# Tracing a minibinder's interface with a bacterial N-acetyltransferase

The binder covered a patch near the C-terminal end of the target, a bacterial N-acetyltransferase. There, a short and largely hydrophobic strand lay between loops that offered proline and tyrosine rings among charged side chains. The binder was a 66-residue miniprotein that met this surface with its own strands and loops.

Target sequence: MITNNKFFIHESSYLDENVEIGEGTKIWHFSHIQSGSIIGENCSIGQNVNISNNVKIGDHVKIQNNVSVYEGVELADYVFCGPSMVFTNIKVPRSEFPQKGSANYVKTIVKKSASIGANASILCGITIGEYAMIGSGTVVTKDVPDYALVIGNPGKVVGLVDKKGNKVQ

Starting binder sequence: NDNYELVNTFVLGKDDDDDYHQEIRKFKDKDGALLLIFYIEYDDGDIDEYDVYYDSDGDFVKAEKQ

This is the structural model for those sequences.
Amino acid sequence: MITNNKFFIHESSYLDENVEIGEGTKIWHFSHIQSGSIIGENCSIGQNVNISNNVKIGDHVKIQNNVSVYEGVELADYVFCGPSMVFTNIKVPRSEFPQKGSANYVKTIVKKSASIGANASILCGITIGEYAMIGSGTVVTKDVPDYALVIGNPGKVVGLVDKKGNKVQ
Amino acid sequence: NDNYELVNTFVLGKDDDDDYHQEIRKFKDKDGALLLIFYIEYDDGDIDEYDVYYDSDGDFVKAEKQ
């Protein structure tokens, strides 16, 4: 078990060089935080989480088990990533024609206080608006407006929510 | 008077196997208050419109069906 005064990281997790982690953040079992990444204060990083190179994560972010946050993804403050949700960073991946290097990674922005449900998939190149709520198992293929509730495959806006996630329309 | 300015339009339907067209138009006033107008146009030409208001702190204020 690796602990310091600023943050907690379980001994089964691996922290690369040149990583910044804010005070109060906890990183649980079997996770890997790669070089150049910045994780804010008071985050909760679950088990079997991969944070790729040069990823920026805000304060009070909760990332549940079995999530990979790839390079090109940015998570603002208070974002919730449900268990086994999926990010991507290459729009047209072909093993025969690799697109390596950060210049090829397509950006995804998850704005403040958005929540992504368990097992949801987020195509790259989109922005998820503030306080948006993505239902479990949803496949998000387009930008999501602030406060939008999105469900289904492909994901559709089915309503709007308040700050607490209660449907208001 | 309405001091709301259009910030963005999100076209939600018509790119998929949807039976209707949906969009959300996002407006902000000078104080940062938010108005989201949710339009639903059905295949028969009927339109539902919902005006959803949030104050400058992001708290829900009201929703009005037109």

All structures and effects described here came from computer modelling, so they are plausible predictions that have not been checked by experiment. Each trial mutated the reference, meaning the best design up to that point, and was compared with it. The starting design was the first reference.

## Trial 1: p.Leu36Phe

The mutation p.Leu36Phe left predicted binding about the same. In the binder's third strand, Leu36 had packed against target Tyr147 and Leu160. The larger phenylalanine kept those partners and also reached target Asp146. Elsewhere, binder Asp15 lost its salt bridge to target Lys142 and binder Ile24 came away from target Pro145, which may have offset the added packing.

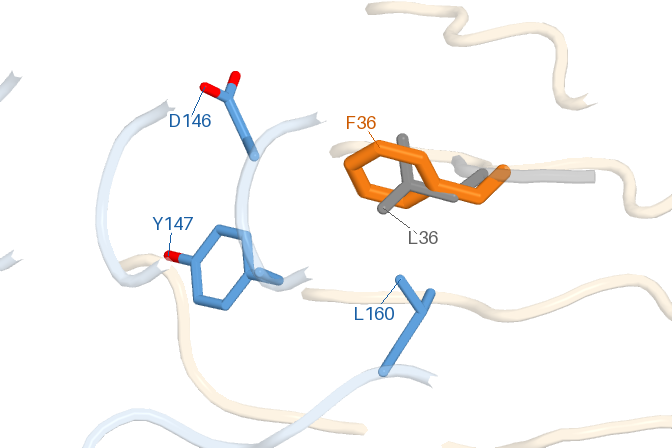
Binder p.Leu36Phe is shown with the old side chain in gray, the new one in orange, and target Asp146, Tyr147 and Leu160 in blue. Here and below, any dashes link polar atoms that lie close in one sampled model; some don't hold up in repeat predictions, and the text doesn't count them.

## Trial 2: p.Asn3Asp

With p.Asn3Asp, the modelled interaction was essentially unchanged. Neither residue at this binder loop position made a steady contact with the target, so the added charge had no evident partner. The salt bridge from binder Asp15 to target Lys142 disappeared again, without apparent cost.

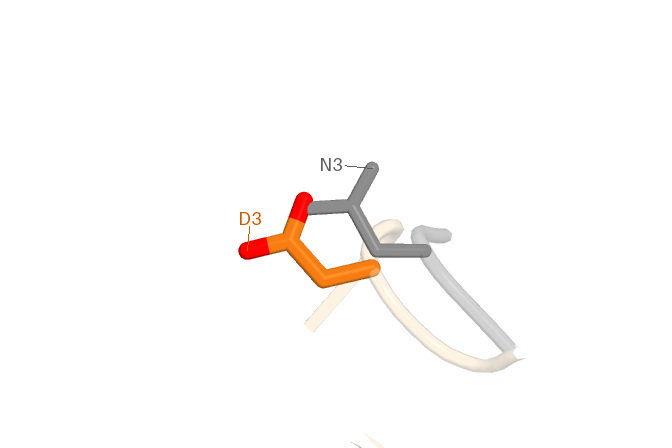
Binder p.Asn3Asp is shown with no target residue near enough to be drawn.

## Trial 3: p.Ile24Asn

The p.Ile24Asn variant was predicted to bind far worse. Ile24, in the binder's second strand, had rested on target Pro145, whereas the variant could not be placed reliably on the target. A proline ring offers a nonpolar face and cannot donate a hydrogen bond, so a polar amide was probably a poor substitute for isoleucine.

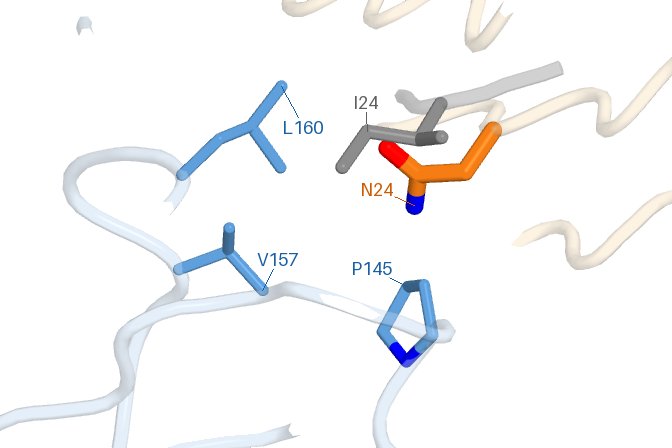
Binder p.Ile24Asn is shown with target Pro145, Val157 and Leu160.

## Trial 4: p.Leu36Asn/p.Tyr54Asp

The pair p.Leu36Asn/p.Tyr54Asp brought a large predicted loss. Binder Leu36 had lain against target Tyr147 and Leu160. Binder Tyr54, in the fourth strand, had also packed against Tyr147 while hydrogen bonding to the backbone of target Val161. No dependable arrangement emerged for the variant. Short polar side chains probably stripped the hydrophobic cover from this patch, although the share of each mutation could not be separated.

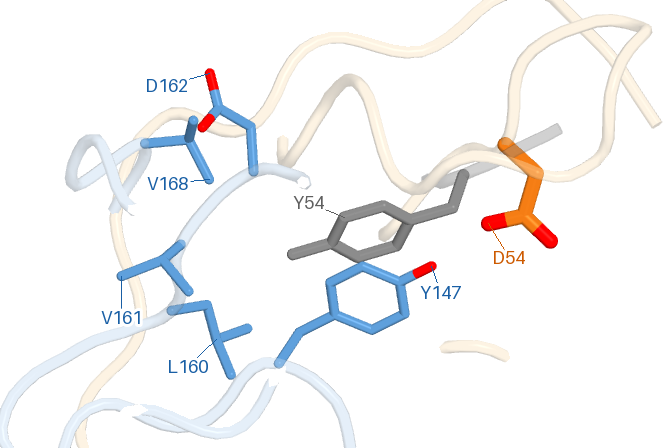
Binder p.Tyr54Asp is shown overlaid on the reference pose, with target Tyr147, Leu160, Val161, Asp162 and Val168.

## Trial 5: p.Asp16Glu/p.Ala63Glu

Together, p.Asp16Glu/p.Ala63Glu were predicted to weaken binding. Binder Asp16, in a loop, had no lasting target contact, and Ala63, in the fifth strand, only grazed target Val168 and Gln169. The variant's position on the target was uncertain. A long, charged glutamate may have fitted poorly where alanine had been, but neither mutation was tested alone.

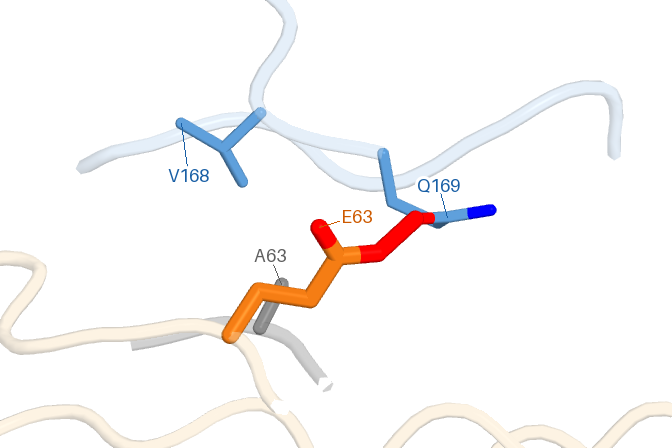
Binder p.Ala63Glu is shown beside target Val168 and Gln169.

## Trial 6: p.Asp59Lys

The modelled interaction got much weaker with p.Asp59Lys. Binder Asp59, a loop residue, had packed against target Lys163 and formed a salt bridge with it. After the charge reversal, the model no longer settled on a binding mode. The likely cause was that an attraction had become a repulsion between lysines.

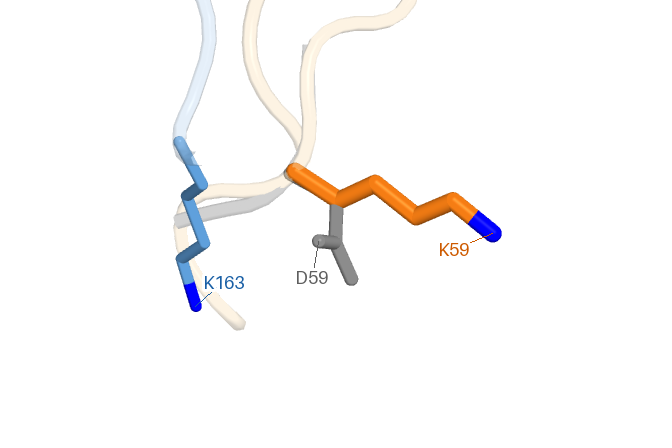
Binder p.Asp59Lys is shown with target Lys163.

## Trial 7: p.Lys26Met

Predicted binding held steady with p.Lys26Met. In the binder's second strand, Lys26 had formed a salt bridge with target Asp146, and the uncharged methionine simply leaned on that residue. Binder Phe10 gained contact with target Val144, while binder Asp15 lost its bridge to target Lys142. The charge at position 26 thus seemed dispensable when another long side chain filled the space.

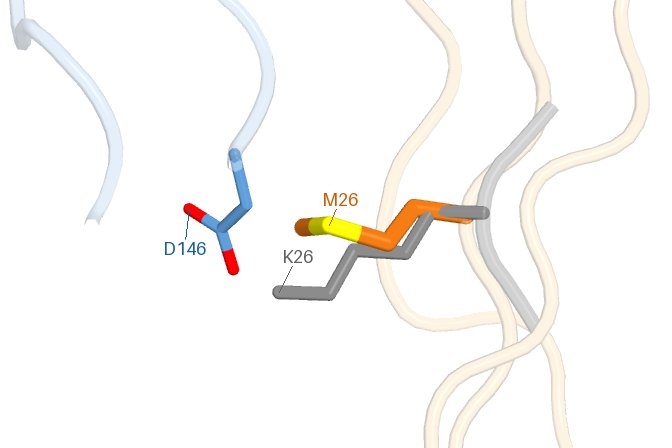
Binder p.Lys26Met is shown next to target Asp146.

## Trial 8: p.Tyr54Pro

Introducing p.Tyr54Pro was predicted to weaken binding greatly. Binder Tyr54 had supplied ring packing against target Tyr147 and a hydrogen bond to the backbone of target Val161, and without it no credible complex was obtained. Proline could reproduce neither role. It also lacks the backbone amide hydrogen used in strand pairing, so it may have disturbed the binder's own sheet.

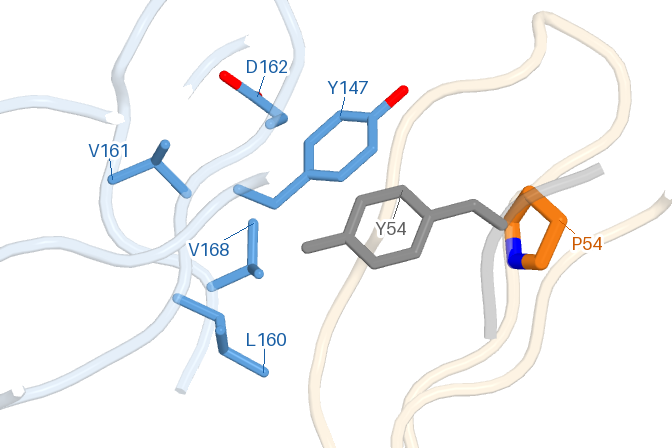
Binder p.Tyr54Pro is shown superimposed on the reference pose, with target Tyr147, Leu160, Val161, Asp162 and Val168.

## Trial 9: p.Leu36Tyr

The p.Leu36Tyr variant was predicted to bind about as well as the reference. Tyrosine preserved leucine's packing against target Tyr147 and Leu160 and added a hydrogen bond to target Asp146. Nearby binder Leu34, however, lost contact with Tyr147. That trade, or competition from water for the new bond, could explain the even result.

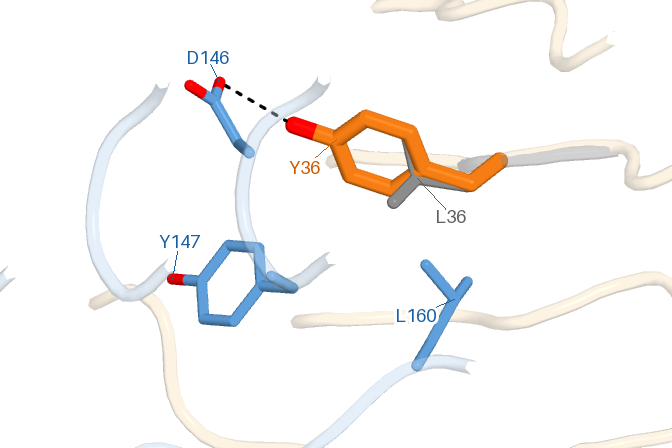
Binder p.Leu36Tyr is shown with target Asp146, Tyr147 and Leu160.

## Trial 10: p.Phe10Leu/p.Phe60Met

A large predicted loss followed p.Phe10Leu/p.Phe60Met. Phe10, in the binder's first strand, had covered target Pro145, and Phe60, in a binder loop, had sat against target Val168. The variant found no well-defined placement. Both replacements were still hydrophobic, which suggested that ring size or shape mattered at one or both sites.

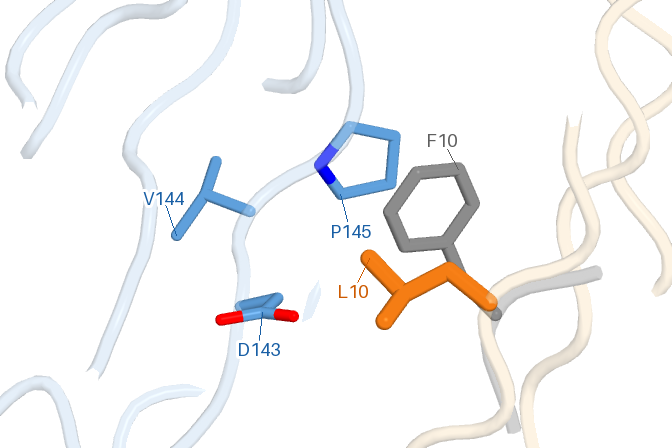
Binder p.Phe10Leu is shown with target Asp143, Val144 and Pro145.

## Trial 11: p.Leu12Tyr/p.Ile24Gln

With p.Leu12Tyr/p.Ile24Gln, the modelled interaction got weaker. Binder Leu12, in the first strand, had packed against target Val157 and made a backbone hydrogen bond to target Lys142, while binder Ile24 had contacted target Pro145. The new complex was too uncertain for its contacts to be read. A polar amide at position 24 echoed trial 3, although the bulkier tyrosine may also have contributed.

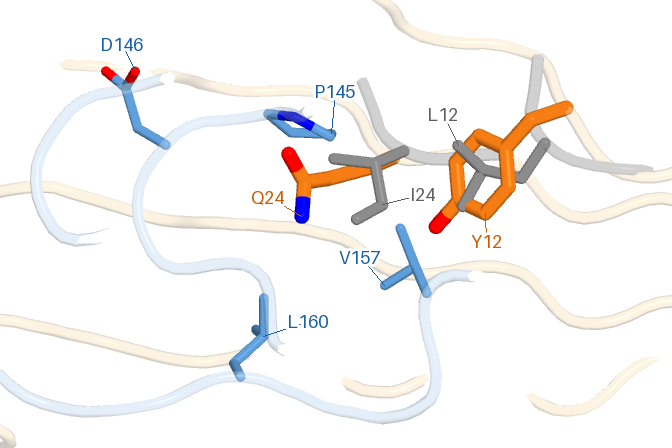
Binder p.Leu12Tyr/p.Ile24Gln is shown with target Pro145, Asp146, Val157 and Leu160.

## Trial 12: p.Asp59Glu

The mutation p.Asp59Glu made no appreciable difference to predicted binding. Glutamate retained both the packing and the salt bridge with target Lys163. Read alongside trial 6, this suggested that the sign of the charge at binder position 59 mattered more than the exact length of the side chain.

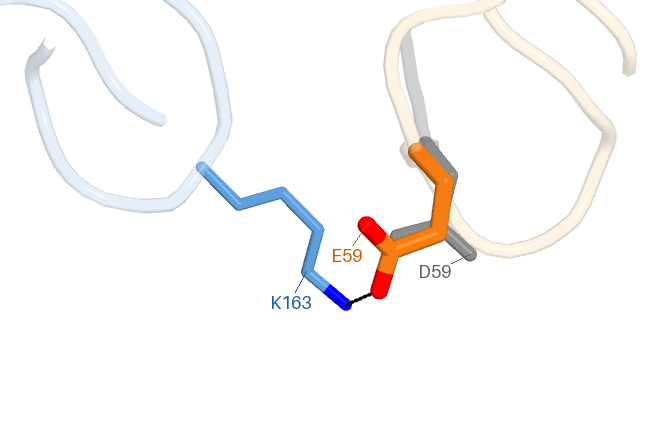
Binder p.Asp59Glu is shown beside target Lys163.

## Trial 13: p.Phe38Trp

The p.Phe38Trp variant was predicted to bind better and replaced the starting design as the reference. Phe38, in the binder's third strand, had only brushed target Val157 and Gly159. Tryptophan packed along target Val157, Val158 and Gly159 and reached Gln169. Because glycine has no side chain, it leaves room above a strand, and the broader indole ring probably filled that space.

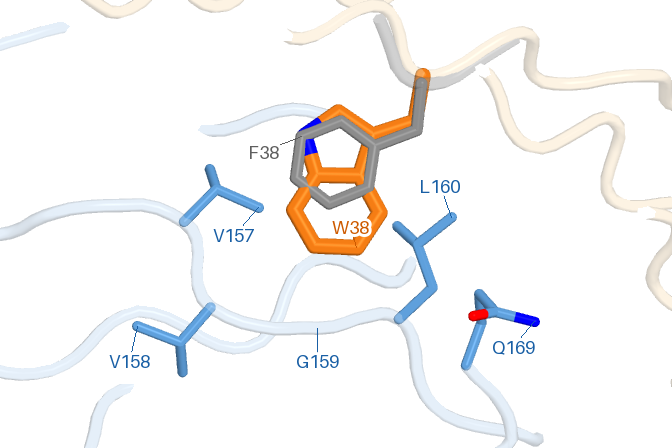
Binder p.Phe38Trp is shown with target Val157, Val158, Gly159, Leu160 and Gln169.

## Trial 14: p.Thr9Ser/p.Gly13Asp

The pair p.Thr9Ser/p.Gly13Asp gave a predicted gain, and both mutations were carried forward with Trp38. Position 9, in the binder's first strand, had no stable target contact before or after. In the following loop, Gly13 had scarcely met target Lys142, whereas Asp13 made a backbone hydrogen bond to it.

New salt bridges also joined binder Asp15 to target Lys156 and binder Lys26 to target Glu130, while binder Gly58 lost its backbone hydrogen bond to target Tyr147. Replacing a flexible glycine may have steadied the loop near the target's lysines, but the gain could not be assigned to either mutation.

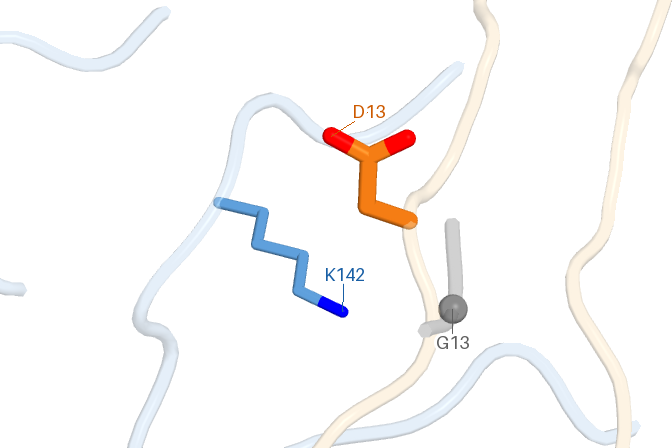
Binder p.Gly13Asp is shown with target Lys142.

## Trial 15: p.Phe10Trp

With p.Phe10Trp, the modelled interaction got much stronger, and this variant became the reference. Binder Phe10 had been packing against target Asp143 and Pro145, and tryptophan lay against Pro145 and Asp146 instead. Aromatic faces pair well with proline rings, so the larger indole plausibly gave better coverage. Binder Asp13 lost its backbone hydrogen bond to target Lys142, which suggested that this bond was not essential.

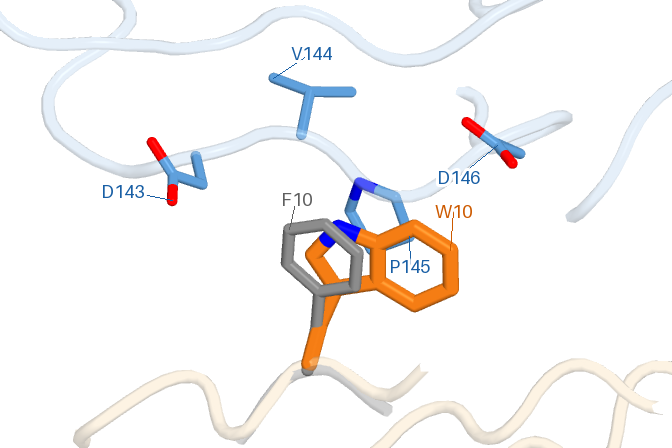
Binder p.Phe10Trp is shown with target Asp143, Val144, Pro145 and Asp146.

## Trial 16: p.Leu36Phe

Applied to the updated reference, p.Leu36Phe was predicted to weaken binding and was not kept. As in trial 1, phenylalanine added target Asp146 to leucine's contacts with Tyr147 and Leu160. Binder Asp13 regained its backbone hydrogen bond to target Lys142, and binder Asp15 lost its packing against target Pro154. These contacts did not clearly explain the loss. Crowding was one possibility, since binder Trp10 now also lay against target Asp146, and it would account for a once neutral mutation becoming costly.

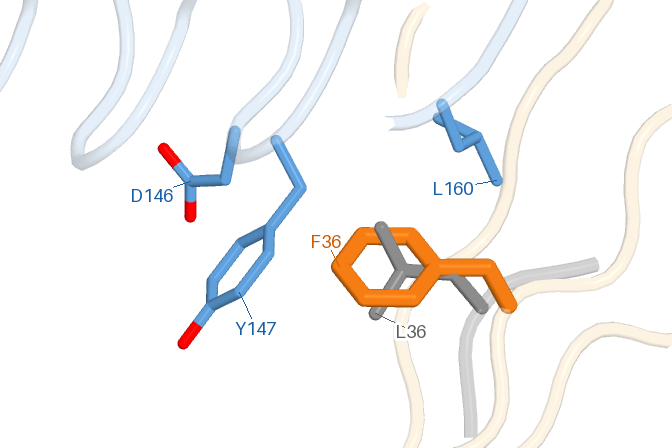
Binder p.Leu36Phe is shown among target Asp146, Tyr147 and Leu160.

## Trial 17: p.Leu36Met

There was no clear predicted gain or loss from p.Leu36Met. Methionine contacted target Asp146 and gave up leucine's packing against Tyr147 and Leu160. Binder Leu34, Val52 and Tyr54 still covered that patch, which may explain why the shift was tolerated.

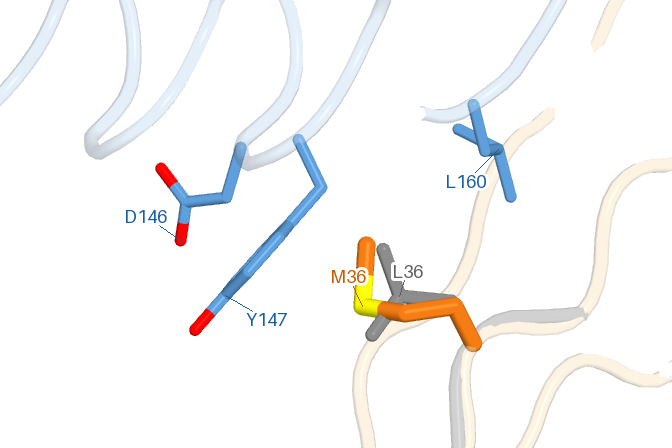
Binder p.Leu36Met is shown with target Asp146, Tyr147 and Leu160.

## Trial 18: p.Asp18Trp/p.Tyr54Val

The p.Asp18Trp/p.Tyr54Val variant was predicted to bind far worse. Binder Asp18, in a loop, had formed a salt bridge with target Lys156, and binder Tyr54 had engaged target Tyr147 and the Val161 backbone. Neither replacement held a steady contact.

The losses spread further: binder Asp15 left target Pro154, binder Gln22 lost its hydrogen bond to the backbone of target Val157, and binder Ala63 left target Gln169. The result agreed with the other replacements of Tyr54, though the change at position 18 could have shared the cost.

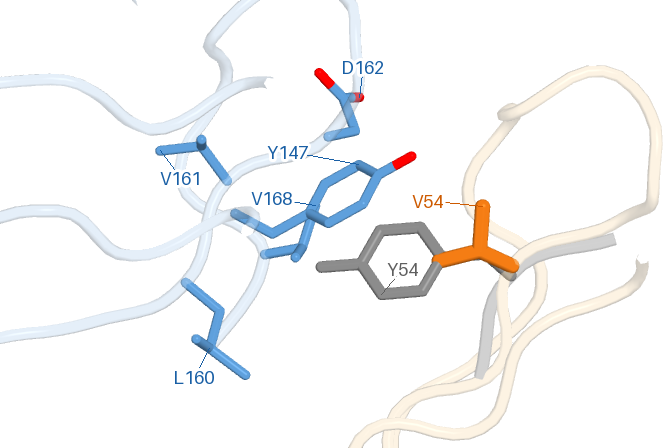
Binder p.Tyr54Val is shown with target Tyr147, Leu160, Val161, Asp162 and Val168.

## Trial 19: p.Asp13Pro/p.Ala63Ser

After p.Asp13Pro/p.Ala63Ser, predicted binding stayed about level and the reference was retained. Binder Pro13 packed against target Lys142, which Asp13 had only skimmed. Binder Ser63 kept alanine's packing against target Gln169 and added a hydrogen bond to it. As in trial 9, an extra hydrogen bond did not ensure a predicted gain.

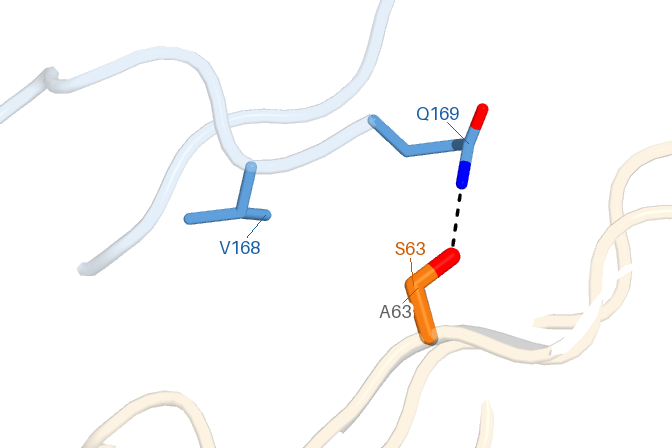
Binder p.Ala63Ser is shown beside target Val168 and Gln169.

## The final design

The best design overall was the variant from trial 15, which carried p.Thr9Ser/p.Phe10Trp/p.Gly13Asp/p.Phe38Trp. It was predicted to bind far better than the starting design, and its interface was modelled with confidence.

Final binder sequence: NDNYELVNSWVLDKDDDDDYHQEIRKFKDKDGALLLIWYIEYDDGDIDEYDVYYDSDGDFVKAEKQ

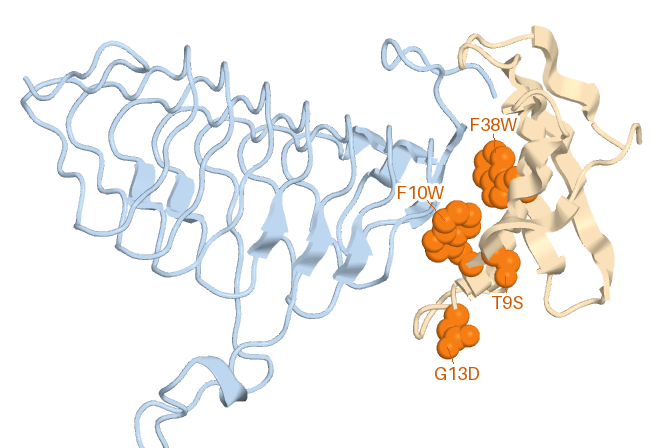
The whole final complex is shown with the target in pale blue, the binder in pale orange, and the side chains that differ from the start as orange spheres.

## What this target wants from a binder

The predictions favored large aromatic side chains at particular binder positions: tryptophan at 10 over target Pro145, tryptophan at 38 along target Val157 to Leu160, and tyrosine at 54 against target Tyr147 and the Val161 backbone. They also favored nonpolar isoleucine at binder position 24, next to target Pro145. Binder position 36 was more permissive, but nothing tried there improved on leucine.

Around this hydrophobic center, the predictions favored acidic binder residues facing the target's lysines. The evidence was clearest at position 59, where either aspartate or glutamate paired with target Lys163. Binder Asp15 and Asp18 both paired with target Lys156 in the final model, although neither was mutated alone.

The changes to avoid, by these predictions, were a positive charge at binder position 59, polar amides at 24, the loss of tyrosine at 54, and phenylalanine at 36 once the final design's mutations were in place.